# Mutating a minibinder against Oceaniferula marina ribonuclease H

The target is ribonuclease H from Oceaniferula marina, a member of the enzyme family that cuts the RNA strand of RNA–DNA hybrids. The site spans several strands, a neighbouring helix and the adjoining loops.

Target sequence: MKQISIYTDGSSRGNPGPGGFGTLLVYNGHCKELSGGFAKTTNNRMEILAALKGIEALSEPCKITLYSDSKYLIDAMDKGWIHGWRKKGWSRGPNKPLKNADLWQRMSKAVQKHQISWQWVKGHAGHRENERCDALATAAADRKGNPPDPGFEA

Starting minibinder, 67 residues: MSKEEEFEKDLKKLKDLVKDVKKKRKNGESADQLEMILFMALAEFVKKHPGHPKTEKIKKKIEKFLR

The two are predicted to dock like this:
Amino acid sequence: MKQISIYTDGSSRGNPGPGGFGTLLVYNGHCKELSGGFAKTTNNRMEILAALKGIEALSEPCKITLYSDSKYLIDAMDKGWIHGWRKKGWSRGPNKPLKNADLWQRMSKAVQKHQISWQWVKGHAGHRENERCDALATAAADRKGNPPDPGFEA
Amino acid sequence: MSKEEEFEKDLKKLKDLVKDVKKKRKNGESADQLEMILFMALAEFVKKHPGHPKTEKIKKKIEKFLR
């Protein structure tokens, strides 16, 4: 099983507002960058999407170490809250649909073939990979003509 | 299989992957997963053939292609 490190960051100008994600995959000392921007989204949506884009890019089962400064993402995955959400039909309780359920459903499917270690990192603490992901996310958010985030309007 | 024969076999696999990515891009199809496969294959190629005189040039060429 191939071992891969994935670094992620999400950014937005306002919440909601223009936003972007940055993702860095590191394999055998080589780096591949992914990024994308959206005209109107949230910081939390971009944090989830940064992880999703890295994971979904892998066509075979991998052993993944994923780094994020998003407690929202890391707690959902590492503490297993996503399993409870799935059992409850992607809901937080009666008449309270789970925010970002579209991305969480995608995440639940994307992670099934991989072995993932979810690692929280303190944001902007001088880690080169996280700084690169922040730069990618910020640049993507600032691009003109970014498309809508289809799941945000719901 | 000799080291040079292994190098050429592995290089052919990289070239075939480059062709497949070019086809996806030309057809307007997503090449994301193929680009990741090529990225990982290149990393393995460099690790397997570090002393070959052509390895660094091949690495830089494919890295530029993947940008």

The target's strands supply Ile4, Leu25, Tyr27, His30, Cys31, Lys32 and Leu34, its helix supplies Lys53, Glu56 and Ala57, and its loops add Lys2, Asn28, Leu58 and Ser59. The binder meets this surface mainly through its helix 2.

Nothing here is measured in a lab: every structure and every effect comes from a computational model. Mutations always refer to the binder, and each mutant is built on and compared with the current lead, initially the starting design.

## Q33H + M40L

In helix 2, Gln33 hydrogen-bonds to the backbone of the target's Glu56, and Met40 packs against the target's Lys2, Ile4 and Tyr27. The mutant is a poorer predicted binder. His33 only grazes Glu56 and Ala57, while Leu40 keeps Lys2 and Tyr27 but loses Ile4. The missing hydrogen bond is a plausible cause, though the two mutations cannot be separated here.

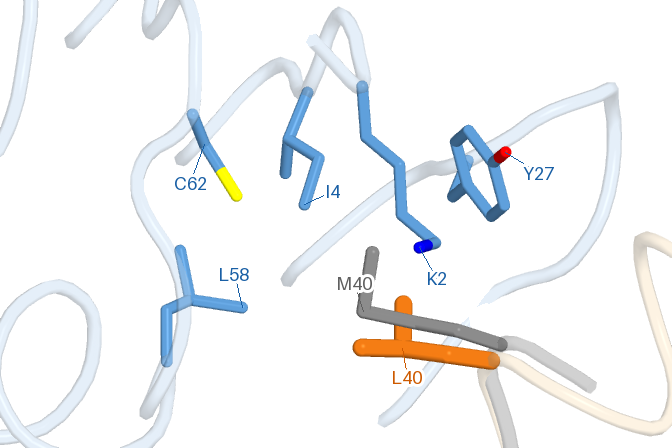
M40L near the target's Lys2, Ile4 and Tyr27, with the old side chain gray, the new one orange and target residues blue. Each close-up shows one of several predicted models, with close polar atoms joined by dashes; some don't hold up in repeat predictions, and the text doesn't count them.

## A43S

Ala43, in helix 2, rests against the target's Tyr27 and His30. Serine here is expected to hurt. It touches the same residues, so the contacts alone do not explain the drop. A hydroxyl in this snug spot may give up water without finding a good hydrogen-bond partner.

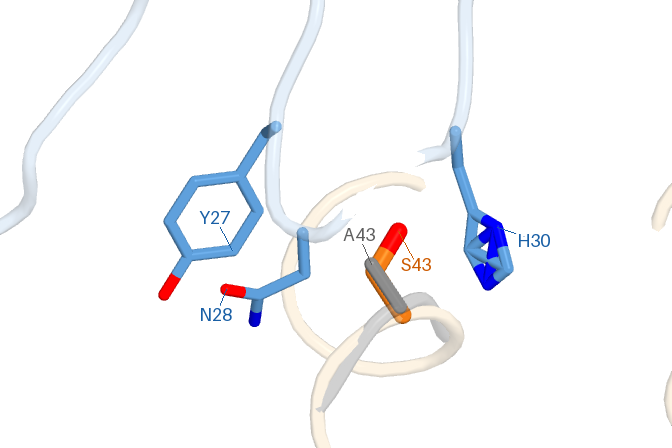
A43S beside the target's Tyr27, Asn28 and His30.

## E35F + A43V + L66F

Glu35 forms a salt bridge with the target's Lys32, Ala43 sits on Tyr27 and His30, and Leu66, in helix 3, brushes Lys32. By the model, this mutant is far less likely to bind. It has no reliable placement on the target. All three side chains grow, so crowding is possible, and branched valine may suit the alanine's space poorly.

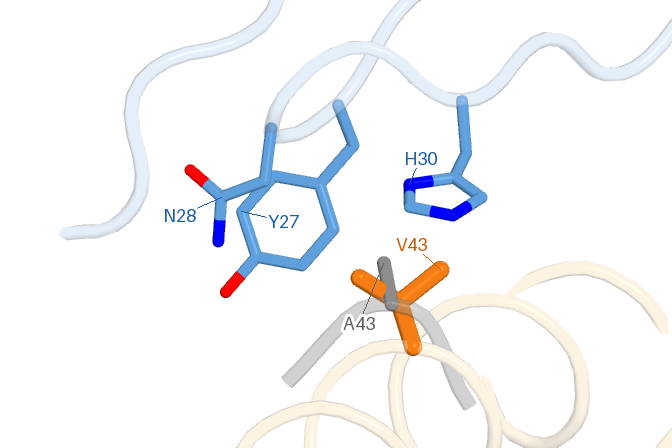
A43V with the target's Tyr27, Asn28 and His30.

## Q33L + K47R + E63F

Gln33 holds the backbone of the target's Glu56. Lys47, in helix 2, and Glu63, in helix 3, only skim the target's Asn28 and His30, respectively. The result is a much poorer predicted binder, with no convincing complex. Leucine's side chain cannot hydrogen-bond, which makes Q33L a suspect, although the other mutations may contribute.

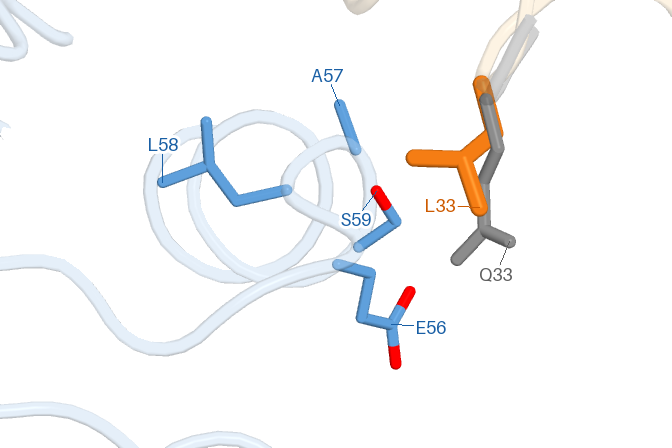
Q33L laid onto the earlier design's pose, near the target's Glu56, Ala57 and Ser59.

## E35R + F39Y + E63G

Glu35 pairs with the target's Lys32, and Glu63 lies at the fringe of His30. Phe39, in the middle of helix 2, lies across the target's Tyr27, His30, Cys31 and Lys32. The combination is expected to hurt badly, and the model cannot settle on a pose. Arginine would bring like charge toward Lys32, tyrosine adds a hydroxyl to a packed ring, and glycine can loosen a helix. Any of these could matter.

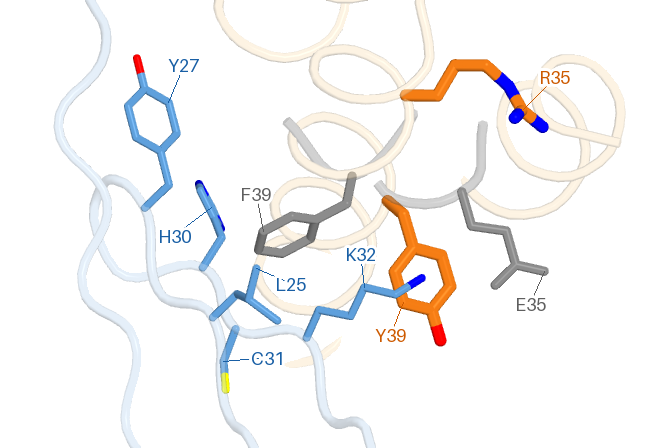
F39Y and E35R with the target's Leu25, Tyr27, His30, Cys31 and Lys32.

## A43Q + E44R + K59G

Ala43 contacts the target's Tyr27 and His30. Its helix neighbour Glu44 makes a salt bridge with Lys2 and both hydrogen-bonds to and packs on Tyr27. The binder's Lys59, in helix 3, has only a glancing contact with His30. The model finds the mutant less likely to bind.

Gln43 adds a hydrogen bond to His30 and Glu35 now packs on Lys32, but Val46 leaves His30 and Gly59 has no steady contact. Arg44 gives up the glutamate's interactions and puts positive charge near Lys2, a repulsion that probably helps outweigh the gains.

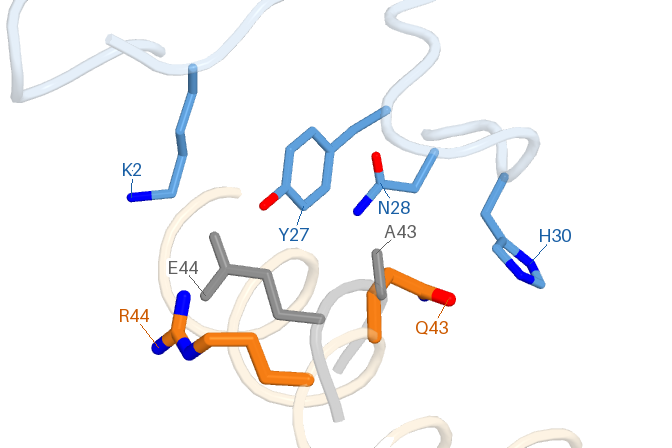
A43Q and E44R facing the target's Lys2, Tyr27, Asn28 and His30.

## E35M + I37M

Glu35 is the salt-bridge partner of the target's Lys32, while Ile37, also in helix 2, just reaches the target's Ser59. Predicted binding is about unchanged, and the current lead stays. Met35 makes no steady contact, and Met37 packs on Ser59. Either the exposed salt bridge is worth little or the new packing offsets its loss.

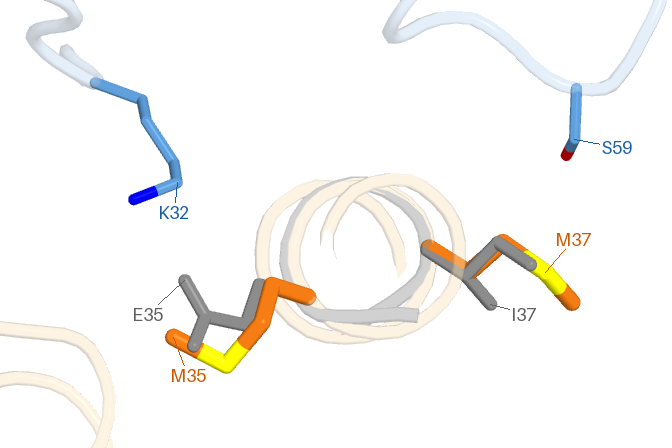
I37M and E35M near the target's Lys32 and Ser59.

## F39R

Phe39 covers the target's Tyr27 and the stretch from His30 to Lys32. Arginine alone makes a far poorer predicted binder, and no dependable pose emerges. The flat, nonpolar ring probably fits these strands in a way that a flexible, charged side chain cannot, especially beside Lys32.

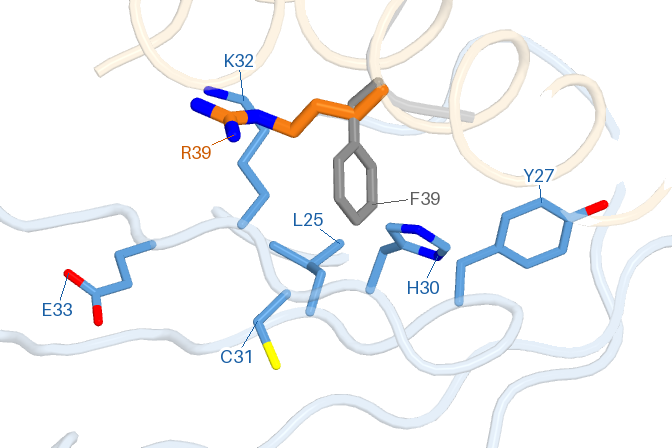
F39R laid onto the earlier design's pose, with the target's Leu25, Tyr27, His30, Cys31 and Lys32.

## I37N + M40W + V46Q

Along helix 2, Ile37 grazes the target's Ser59, Met40 fits against Lys2, Ile4 and Tyr27, and Val46 leans on His30. These mutations are expected to hurt severely. The binder's position becomes uncertain. Tryptophan may be too bulky for the methionine's space, but the two new polar side chains could also be responsible.

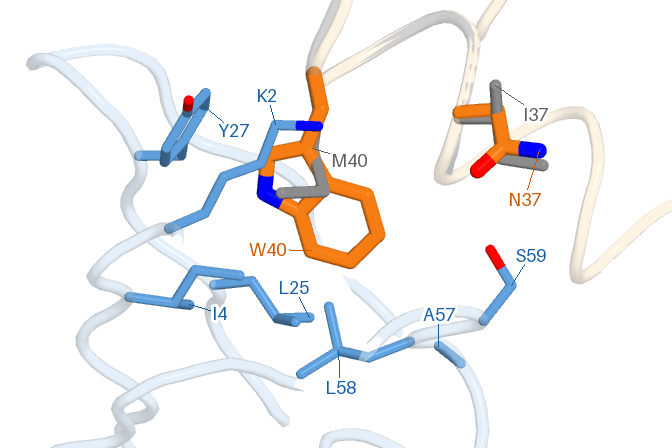
M40W and I37N laid onto the earlier design's pose, near the target's Lys2, Ile4, Tyr27 and Ser59.

## Q33W + F39R

Gln33 bonds to the backbone of the target's Glu56, and Phe39 spans Tyr27, His30, Cys31 and Lys32. Binding is much less likely, by the model, which offers no trustworthy arrangement. F39R has this effect by itself, so the mutant says little about tryptophan at position 33.

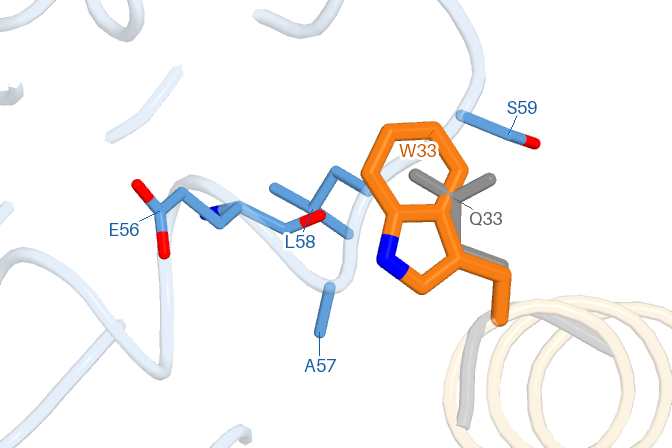
Q33W laid onto the earlier design's pose, beside the target's Glu56, Ala57, Leu58 and Ser59.

## F39T + M40F

Phe39 and Met40 flank the target's Tyr27, the first also reaching His30 through Lys32 and the second Lys2 and Ile4. The pair gives a much poorer predicted binder that cannot be placed with confidence. Threonine is probably too small to cover the ring's patch, and a phenylalanine one position along points in another direction.

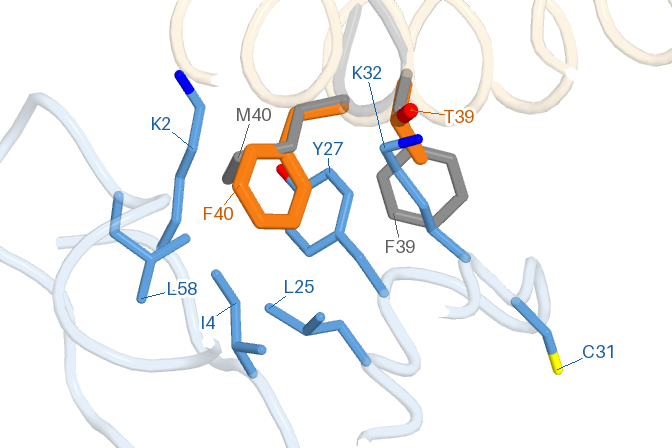
F39T and M40F laid onto the earlier design's pose, among the target's Lys2, Ile4, Tyr27, Cys31 and Lys32.

## F39E

Here the Phe39 ring, which lies on the target's Tyr27, His30, Cys31 and Lys32, gives way to an acid. This is expected to hurt greatly, and no well-defined complex remains. Glutamate could in principle pair with Lys32, yet it fares like arginine. The position seems to need nonpolar packing more than either charge.

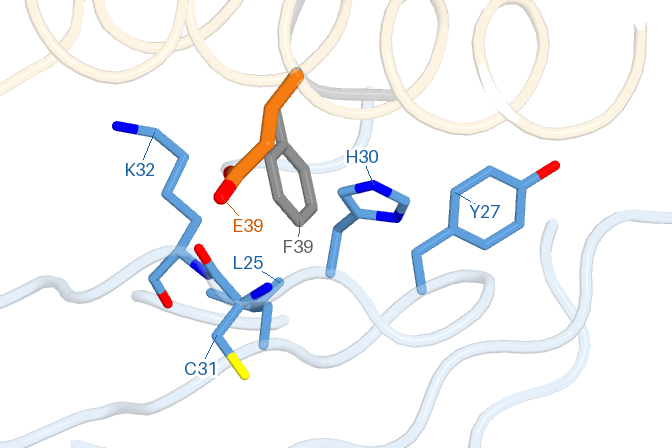
F39E laid onto the earlier design's pose, with the target's Leu25, Tyr27, His30, Cys31 and Lys32.

## E63L

Glu63, in helix 3, makes only faint contact with the target's His30. With leucine, the design is more likely to bind, by the model, and becomes the current lead. Leu63 has no steady target contact, but the binder's Leu66 now packs on Lys32. The benefit may be indirect, with helix-friendly leucine adjusting how helix 3 sits.

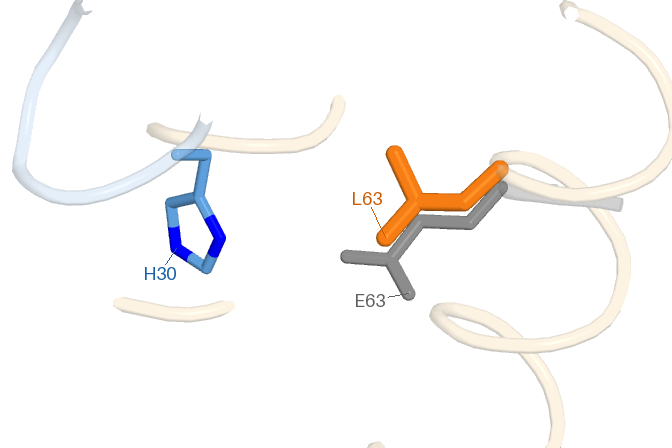
E63L near the target's His30.

## I37K + M40L

Ile37 lightly touches the target's Ser59, and in the current lead Met40 packs on Lys2 and Tyr27. The mutant is a better predicted binder, so both mutations are carried forward.

Lys37 has no steady target contact, while Leu40 keeps the methionine's partners and adds Ile4. Leucine may fill this space well, and lysine may suit an exposed position, but neither is tested alone. Since M40L also appears in the poorer Q33H + M40L mutant, suspicion there shifts toward the histidine.

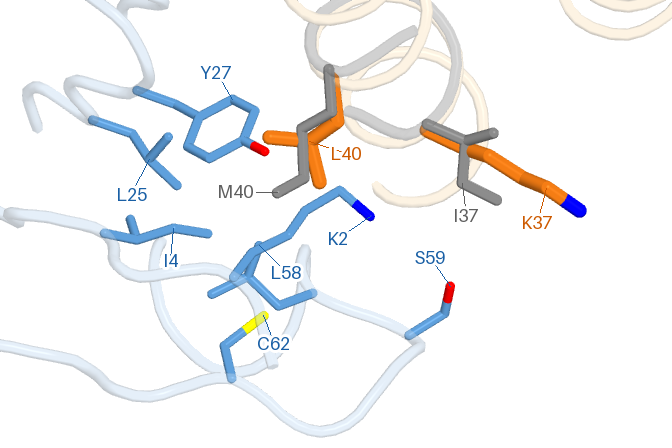
M40L and I37K with the target's Lys2, Ile4, Tyr27 and Ser59.

## Q33Y + V46L

Gln33 now packs on the target's Ala57 as well as bonding to the Glu56 backbone, and Val46 rests on His30. The model rates this mutant far less likely to bind.

Tyr33 lies against the target's Ser59 instead, and Leu46 stays on His30. Glu44 gains packing on Lys2, but Leu40 loses Ile4 and Ala43 loses His30. The larger side chains may shift helix 2, on top of losing the backbone hydrogen bond.

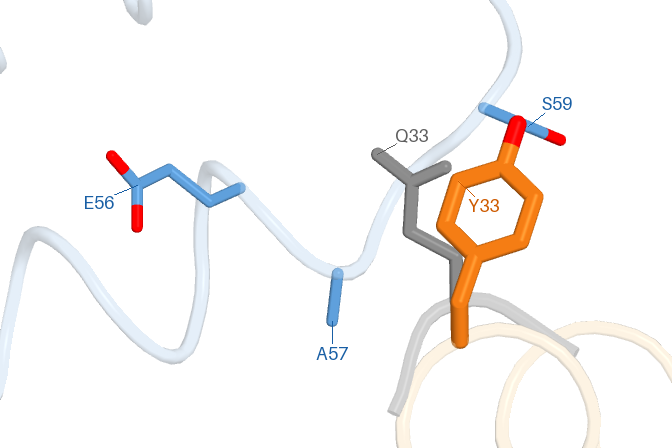
Q33Y beside the target's Glu56, Ala57 and Ser59.

## K59F + L66G

In helix 3, the binder's Lys59 skims the target's His30, and Leu66 packs on Lys32. The mutations are expected neither to help nor to hurt, and are not kept. Phe59 packs on His30, and the Gly66 backbone hydrogen-bonds to Lys32. Glu44 regains a salt bridge to Lys2 that the current lead lacks, while Glu35 loses its own to Lys32. These exchanges may simply cancel.

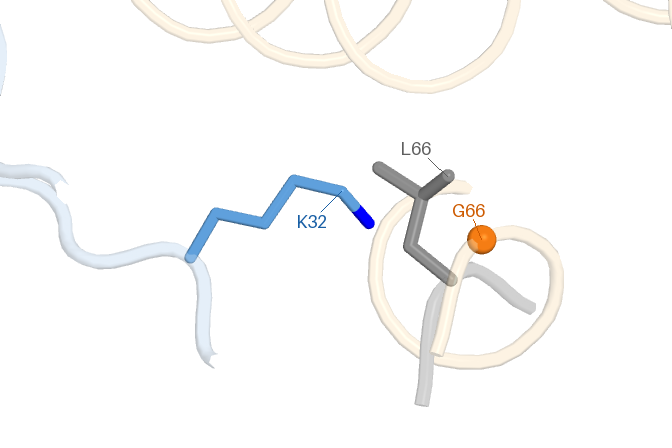
L66G next to the target's Lys32.

## S30N + M36V + E44D

The binder's Ser30, in a loop, has no steady target contact. Met36, in helix 2, packs on the target's Leu25, Lys32, Ala57 and Leu58, and Glu44 hydrogen-bonds to and packs on Tyr27. The set is expected to help, and it becomes the current lead.

Asn30 just reaches the target's Lys53, and Val36 keeps only Leu25 and Ala57. Asp44 retains the Tyr27 interactions, forms a salt bridge with Lys2 and hydrogen-bonds to Asn28. Phe39 gains packing on Tyr27, while Leu40 loses Ile4. Shorter side chains may let the helix seat better, with aspartate well placed among polar partners, but no single mutation can be credited.

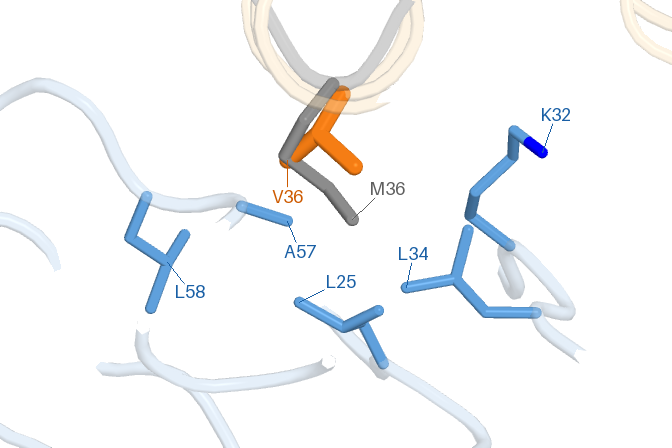
M36V with the target's Leu25, Lys32, Leu34, Ala57 and Leu58.

## Q33E + V36I + F39Y

Gln33 engages the target's Glu56 and Ala57, Val36 sits on Leu25 and Ala57, and Phe39 covers Tyr27 and His30 through Lys32. Though chemically modest, the mutations yield a far poorer predicted binder with no credible pose. Glutamate lacks the amide that can donate a hydrogen bond to backbone, and it brings negative charge near Glu56. F39Y is again a suspect, though it is never tested alone.

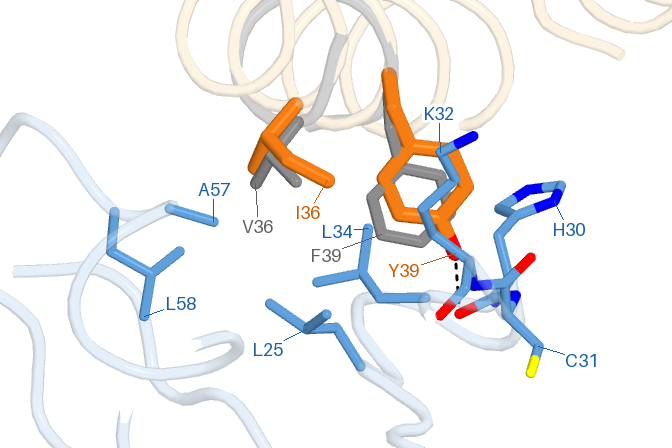
F39Y and V36I near the target's Leu25, His30, Cys31, Lys32 and Ala57.

## E35D + V36Y

Glu35 bridges to the target's Lys32, and Val36 nestles against Leu25 and Ala57. By the model, the mutant is much less likely to bind.

The shorter Asp35 hardly reaches Lys32. Tyr36 packs on Leu25, Lys32 and Ala57, and Leu40 regains Ile4, but Phe39 loses packing on Tyr27. Because E35M + I37M gives up the same salt bridge without predicted harm, the bulky tyrosine is the likelier cause.

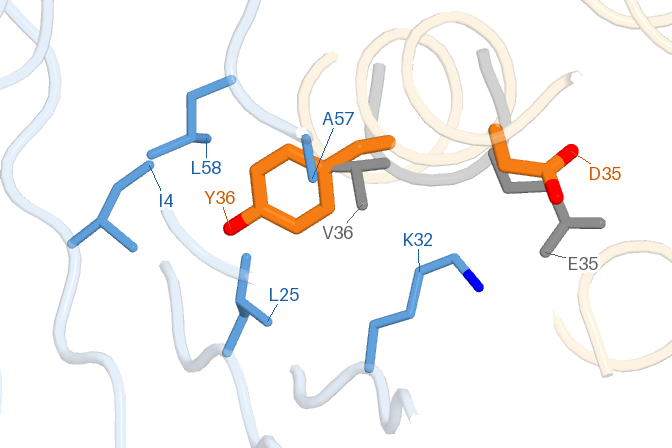
V36Y and E35D with the target's Ile4, Leu25, Lys32, Ala57 and Leu58.

## The final design

The best design overall carries E63L, I37K + M40L and S30N + M36V + E44D. It is a far better predicted binder than the start, and its modelled interface is confident.

Final sequence: MSKEEEFEKDLKKLKDLVKDVKKKRKNGENADQLEVKLFLALADFVKKHPGHPKTEKIKKKILKFLR

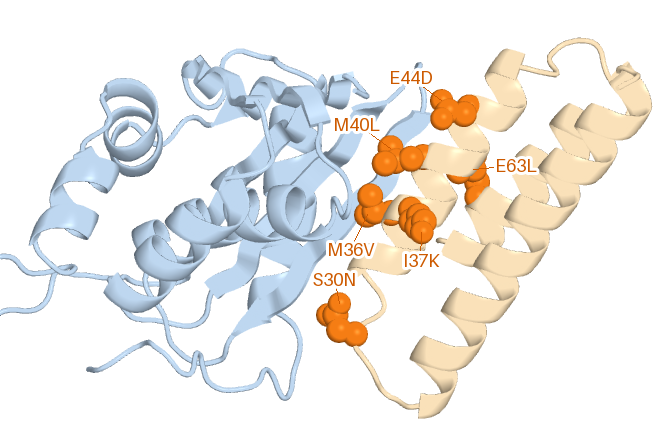
The whole final complex, with the target pale blue, the binder pale orange and side chains that differ from the start as orange spheres.

## What this target wants from a binder

The predictions favor a helix laid across the target's strands, with phenylalanine at binder position 39 covering Tyr27, His30, Cys31 and Lys32. Every mutant that replaces it is a far poorer predicted binder. Around it they favor modest nonpolar side chains: Val36 on the target's Leu25 and Ala57, Leu40 on Lys2 and Tyr27, and Ala43 on Tyr27 and His30. Methionine is also accommodated at 36 and 40.

Polar contacts flank this core. The model prefers glutamine at 33, bonded to the target's Glu56 backbone, and an acid at 44, where aspartate reaches Lys2, Tyr27 and Asn28. The target's Lys32 meets the binder's Glu35 and Leu66, though both appear replaceable, and the binder's Asp32 packs on the target's Leu34. Leucine at 63 is predicted to help without a steady target contact.

The predictions argue most directly against charge at 39 and serine at 43. From combined mutations, they also caution against positive charge facing the target's Lys2 and against aromatic bulk at 33, 36 or 40.